# Side-chain swaps in an antibody Fv against a bacterial DUF1971 domain-containing protein

Target sequence: MSAPTPYRSTPVFDQDTLPAALRARHTTKAGVWGVIRVLEGELRLTILEPPSEVVITPGNPAVILPQQPHLVTPLGPMRMQVDFYDEAPN

Starting Fv: VH: QITLKESGPTLVKPTQTLTLTCTFSGFSISAIETLVSWIRQPPGKALEWLASIFGNDFKNYNPSLKSRLTVTKDTSKNQVVLTMTNMDPVDTATYYCARLRKTGYDYWGQGTLVTVSS VL: DIQMTQSPSSLSTSVGDRVTITCRASQDIFDFLAWYQQKPGKAPKLLIYDADDLQSGVASRFSGSGSGTDFTFTISSLQPEDVATYFCQQALYYPVTFGQGTKLEIK

Predicted starting complex, target first:
Amino acid sequence: MSAPTPYRSTPVFDQDTLPAALRARHTTKAGVWGVIRVLEGELRLTILEPPSEVVITPGNPAVILPQQPHLVTPLGPMRMQVDFYDEAPN
Amino acid sequence: QITLKESGPTLVKPTQTLTLTCTFSGFSISAIETLVSWIRQPPGKALEWLASIFGNDFKNYNPSLKSRLTVTKDTSKNQVVLTMTNMDPVDTATYYCARLRKTGYDYWGQGTLVTVSS
Amino acid sequence: DIQMTQSPSSLSTSVGDRVTITCRASQDIFDFLAWYQQKPGKAPKLLIYDADDLQSGVASRFSGSGSGTDFTFTISSLQPEDVATYFCQQALYYPVTFGQGTKLEIK
């Protein structure tokens, strides 16, 4: 039995190509989960409401809930990708 | 209650360096979620993004202009500063600062027209 | 650089009419798209962000739709104060890029 699959994935971004919109306060749409995967290096995820932080590393993806305000910050050279799901990814 | 205001010279001679200041009220440039950009609009033409600066001091520049641009912030004055070197008449434009939230710029300054002329 | 192409470049129509403007991105930008209104001598005003979300304080006659490469901006019933230039903007890829604009006039 297969896990949910993403309906879309971003290109791979590095610390230089990471879009401005992801580095500032933003959300996914209602009913859309994001899964942030770090392929190399480290990326800090900041959840804004309520405030919390986690460092994302390779093999330890982070889940963004629908409409959850957040932003991401590279902690040096890194590569990452976001997968979008229209249902809970687990 | 949120405002942004551009200030600086309105007339610059070719080859001179332009320095513009954006002053904020109602939000802090040092807040981690804050992103401010400089955007210009030549008369009758599309907007062109120049540079962005973040609350954590990360910066990004339009690659076509990167060698001429510097953006900095002064958190004590709640300001950002754009410096653009080697001005040319083609750089004549209205220069804006604007705040990004999500995928759009939700607050803009009124803009300042900078004319580059002999 | 992502090219943002709007259609039409200008439009003249009557008060009360439905207005539709399209924006096409040269690559998939998901829903990283915003729509702006700009009146002469004024700064742009954000109307729509995330392709279809109405900015706070913006009249409900304005709406947006689409994702990927094709996006639509709609005014359900044109009002006299809606005379302006409208343009789209993508925020997924650097450099941030804007459409050339659609000038809206009333007959």

The site centres on target residues P19 to K29, where a short helix, A20 to R23, leads into a loop carrying R25 and K29. The stretch from R8 to P11 lies toward the light chain, and L48 and L71 toward the heavy chain.

H: and L: mark the binder's heavy and light chains; unprefixed residues belong to the target. Numbering is sequential along each chain. Every structure and outcome here comes from computational prediction, with nothing measured at the bench.

## 1. K to N at position H:102

This CDR-H3 swap comes out far ahead of the starting Fv in the prediction. Like lysine, asparagine touches H26 and shares a backbone hydrogen bond with R25, but it also bonds to the backbone of T27. The short amide probably suits this loop better than a long cation does. Elsewhere, L:F32 gains contact with P19. The candidate becomes the current lead.

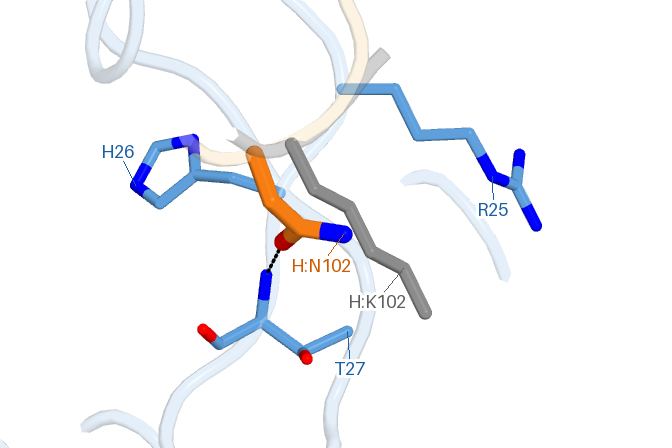
K to N at H:102 beside R25, H26 and T27, with the old side chain gray, the new one orange and target residues blue. Throughout, dashed lines are the polar contacts of just the one model drawn; the text follows the consensus of the predictions, so the two can differ.

## 2. F to W at position L:30

Tryptophan in CDR-L1 leaves predicted binding about unchanged. It keeps phenylalanine's contacts with R8, T10 and P11 and adds a hydrogen bond to the S9 backbone, to no evident benefit. The current lead stands.

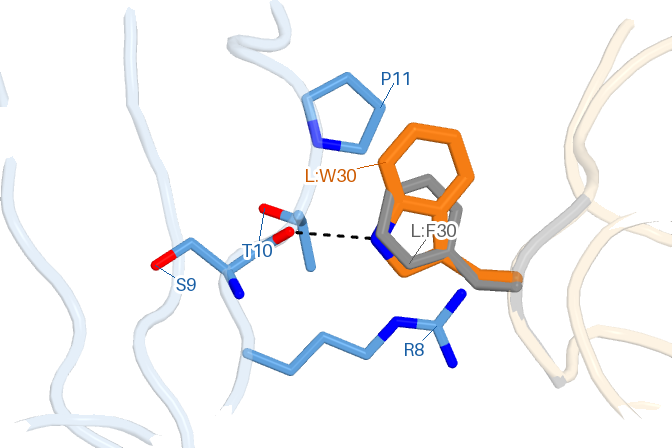
F to W at L:30, with R8, S9, T10 and P11.

## 3. L to Y at position H:100

This CDR-H3 swap is predicted to impair binding and is dropped. Both side chains rest against A20 and A21. Although L:S67 gains a hydrogen bond to R8, H:E33 loses its backbone bond to R25 and L:F32 leaves P19. The larger ring may shift how the Fv sits on the helix.

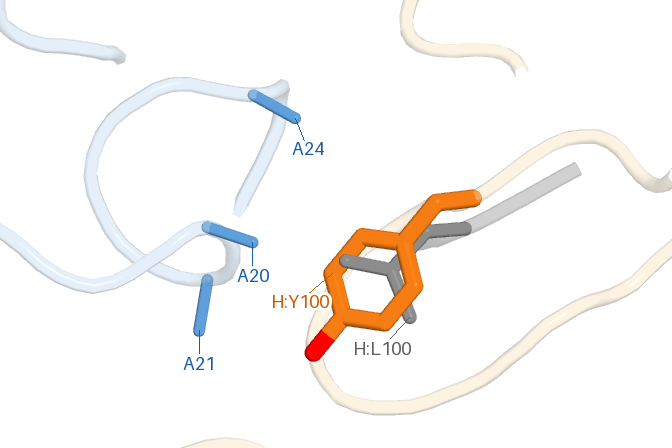
L to Y at H:100, with A20, A21 and A24.

## 4. F to E at position H:58

With glutamate in CDR-H2, the candidate comes out level with the current lead. A salt bridge to R23 replaces the ring's contact with that residue, while L:D28 loses its salt bridge to R8. The changes may offset each other, and H:F58 stays.

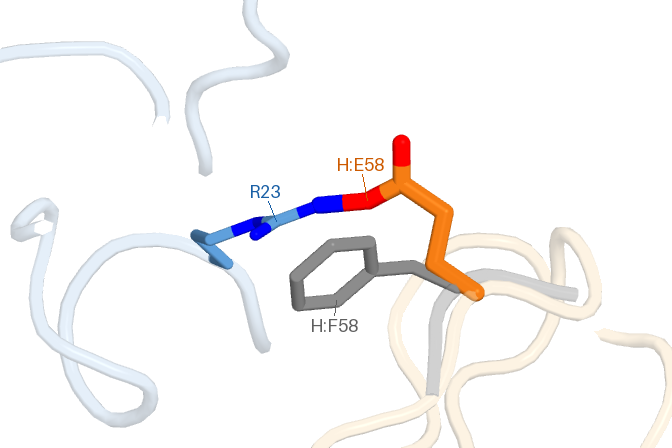
F to E at H:58, with R23.

## 5. L to W at position H:35

Tryptophan at this CDR-H1 position comes out behind in the prediction. It reaches R23 as well as leucine's partners, A20 and A24. However, H:F54 loses A20, H:L100 loses A21, and the backbone bond between H:E33 and R25 disappears. Bulk beside the helix seems to displace its neighbours, so leucine remains.

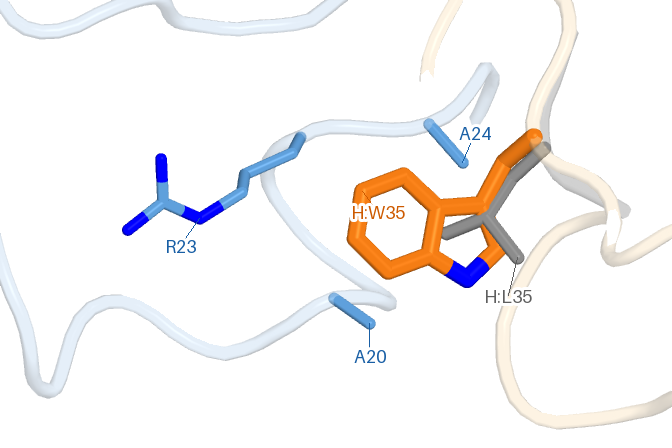
L to W at H:35, with A20, R23 and A24.

## 6. F to H at position L:30

The prediction hardly moves with histidine. It still lies against R8 and T10, and forms a hydrogen bond to R8, but gives up phenylalanine's contact with P11. This looks like an even trade and is not carried forward.

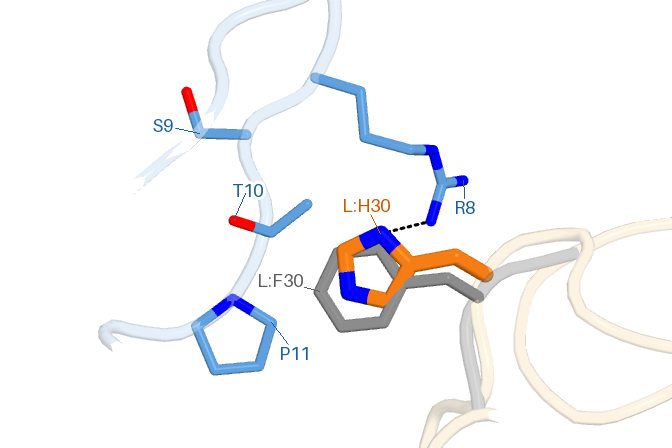
F to H at L:30, with R8 through P11.

## 7. D to G at position L:50

This CDR-L2 candidate ties with the current lead, which keeps its aspartate. The hydrogen bond to K29 uses the binder's backbone and survives in glycine, which may be why the side chain is dispensable. Meanwhile, L:D31 comes against K29 and L:F32 loses P19.

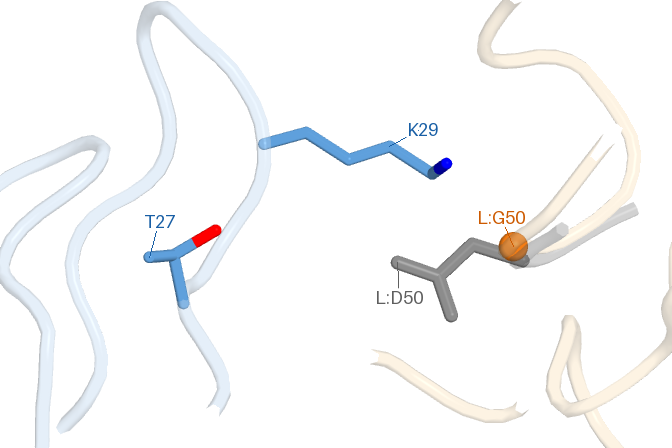
D to G at L:50, with T27 and K29.

## 8. F to Q at position H:58

Glutamine makes no appreciable difference to predicted binding and is set aside. It hydrogen-bonds to R23, where phenylalanine leans against it. L:D31 gains contact with K29, while H:L100 parts from A21 and L:F32 from P19. R23 appears to accept quite different partners here.

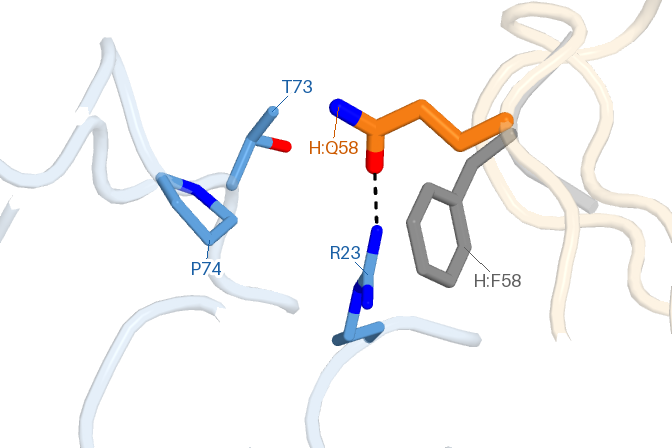
F to Q at H:58, with R23, T73 and P74.

## 9. E to Y at position H:33

The prediction puts this CDR-H1 swap behind the current lead. Tyrosine preserves the backbone bond to R25 and the contacts with R25 and L48, but cannot reproduce glutamate's salt bridge to R25. Losing that charge pair is the likely cost, though L:F32 also slips away from P19. Glutamate is retained.

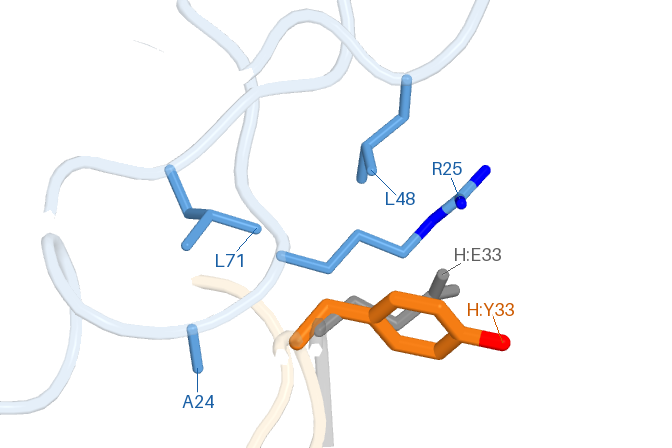
E to Y at H:33, with A24, R25, L48 and L71.

## 10. F to L at position H:54

Leucine in CDR-H2 is predicted to improve binding. Phenylalanine touches A20 and R23, whereas leucine meets only R23, and H:L100 also loses A21. These losses do not explain the gain, though a smaller side chain may sit more easily beside the helix. H:L54 joins H:N102 in the current lead.

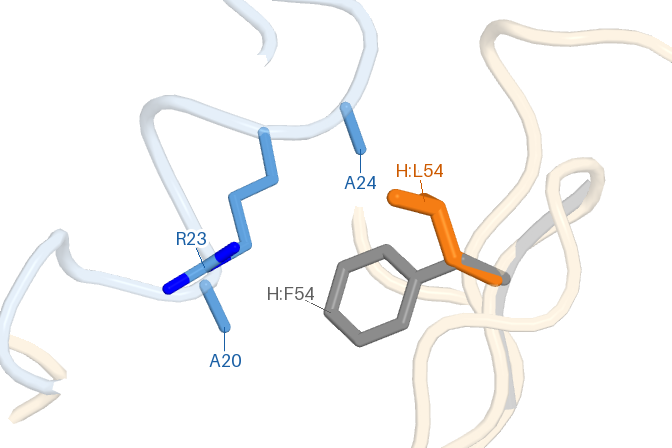
F to L at H:54, with A20, R23 and A24.

## 11. N to G at position H:102

Glycine comes out behind in the prediction. The backbone bond to R25 persists, but the contact with H26 and the hydrogen bond to T27 vanish with the side chain. This suggests that asparagine contributes through its own interactions, beyond simply removing lysine's charge. H:N102 stays.

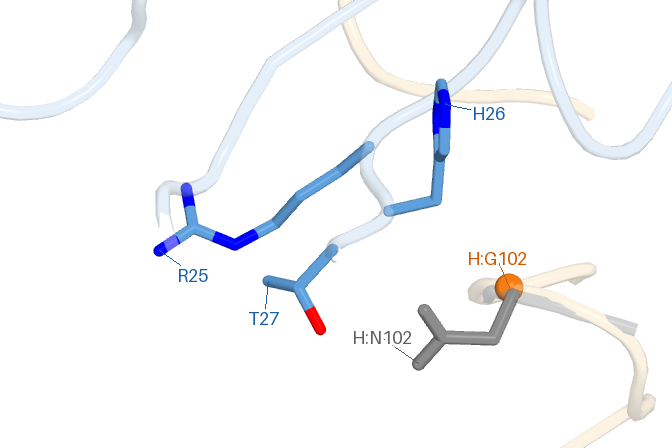
N to G at H:102, with R25, H26 and T27.

## 12. F to L at position L:30

Here the swap is predicted to improve binding. Leucine keeps R8 and T10 but lets go of S9 and P11, which phenylalanine touches in the current lead. L:L92 now meets P11, and framework residue L:S67 hydrogen-bonds to R8. Since tryptophan and histidine merely match phenylalanine, removing the ring may help these neighbours settle. The current lead takes on L:L30.

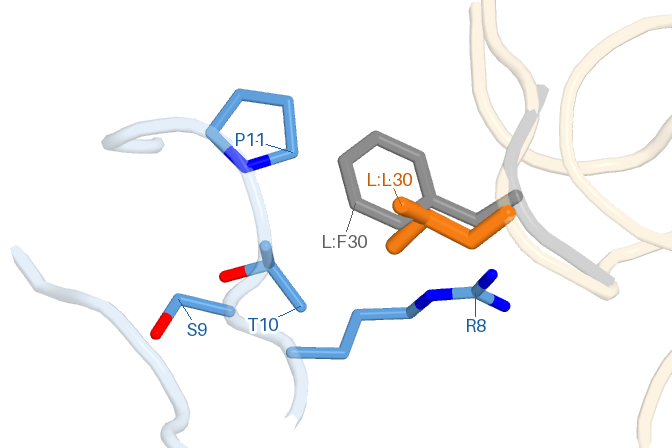
F to L at L:30, with R8, S9, T10 and P11.

## 13. Y to F at position L:93

Predicted binding holds steady after this CDR-L3 swap. Either ring rests on P11, so the hydroxyl seems to matter little. The current lead keeps tyrosine.

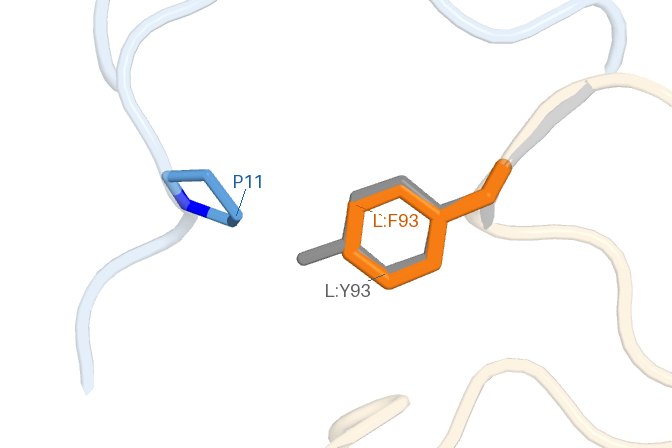
Y to F at L:93, with P11.

## 14. F to Y at position H:58

This candidate comes out even with the current lead and is not adopted. Tyrosine retains the ring contact with R23 and adds a hydrogen bond to it. That bond may do little more than replace bonds to water.

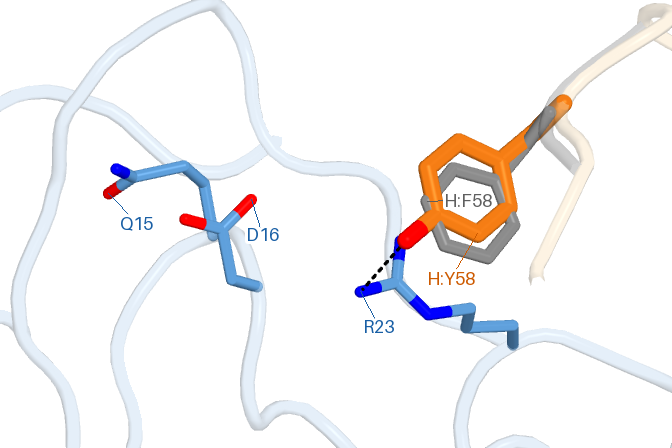
F to Y at H:58, with Q15, D16 and R23.

## 15. I to V at position H:32

Valine in CDR-H1 is neither ahead nor behind in the prediction. It reaches L71 as isoleucine does, so the extra carbon appears unnecessary for this hydrophobic contact. Isoleucine remains.

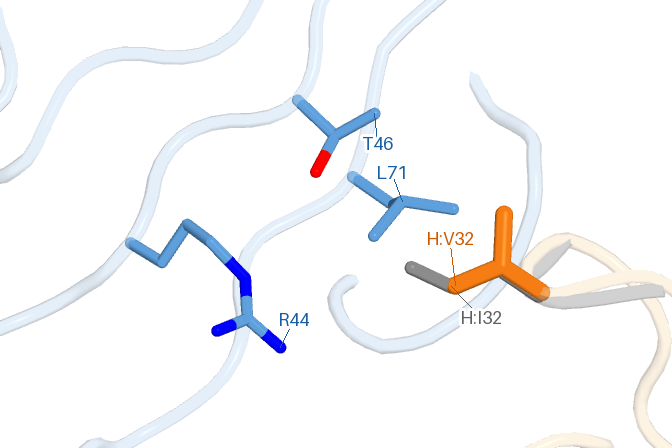
I to V at H:32, with R44, T46 and L71.

## 16. Y to W at position L:94

Tryptophan in CDR-L3 gives about the same predicted binding, and tyrosine stays. Both touch T17, P19 and A20 and hydrogen-bond to the L18 backbone. Tryptophan lacks tyrosine's packing against L18 and its bond to the A20 backbone; its broader ring may compensate.

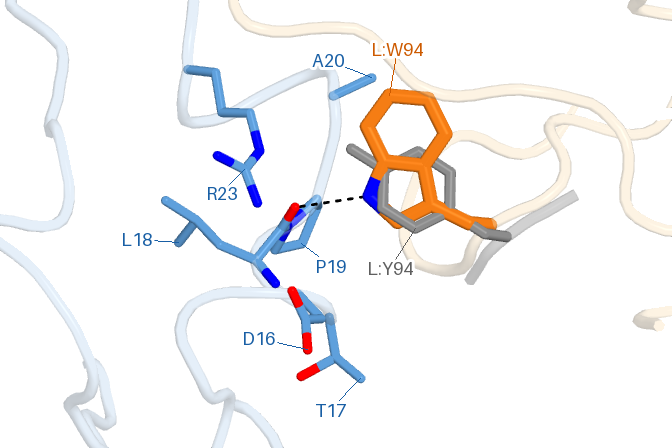
Y to W at L:94, with T17, L18, P19 and A20.

## The final lead

The best design is candidate 12, which comes out far ahead of the starting Fv in the prediction and has a confidently modelled interface. It combines K to N at position H:102, F to L at position H:54 and F to L at position L:30.

Final Fv: VH: QITLKESGPTLVKPTQTLTLTCTFSGFSISAIETLVSWIRQPPGKALEWLASILGNDFKNYNPSLKSRLTVTKDTSKNQVVLTMTNMDPVDTATYYCARLRNTGYDYWGQGTLVTVSS VL: DIQMTQSPSSLSTSVGDRVTITCRASQDILDFLAWYQQKPGKAPKLLIYDADDLQSGVASRFSGSGSGTDFTFTISSLQPEDVATYFCQQALYYPVTFGQGTKLEIK

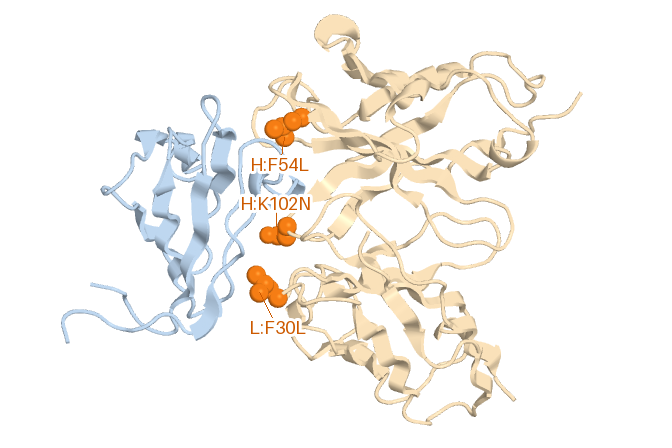
The final complex, with the target pale blue, the binder pale orange and side chains that differ from the start as orange spheres.

## What this target wants from a binder

Along the loop from R25 to K29, the predictions favor polar partners: a short amide at H:102 that reaches the T27 backbone, and an acid at H:33 that pairs with R25. L:D52 and L:D53 form modelled salt bridges to K29, although no swap tests them.

Against the helix, they favor leucine at H:35, H:54 and H:100 over the aromatic residue compared at each position. Leucine is also preferred at L:30, beside R8 and T10.

Other contacts allow more freedom. H:58 accepts aromatic, amide or acidic partners for R23, H:32 takes isoleucine or valine, L:50 tolerates glycine, and L:93 and L:94 each accept another ring.

The predictions argue against adding bulk beside the helix, removing the charge at H:33 or stripping the side chain from H:102. They also give little reason to add a hydrogen bond for its own sake: new bonds from L:30 and H:58 bring no gain, whereas the bond from H:102 to the target's backbone accompanies the largest one.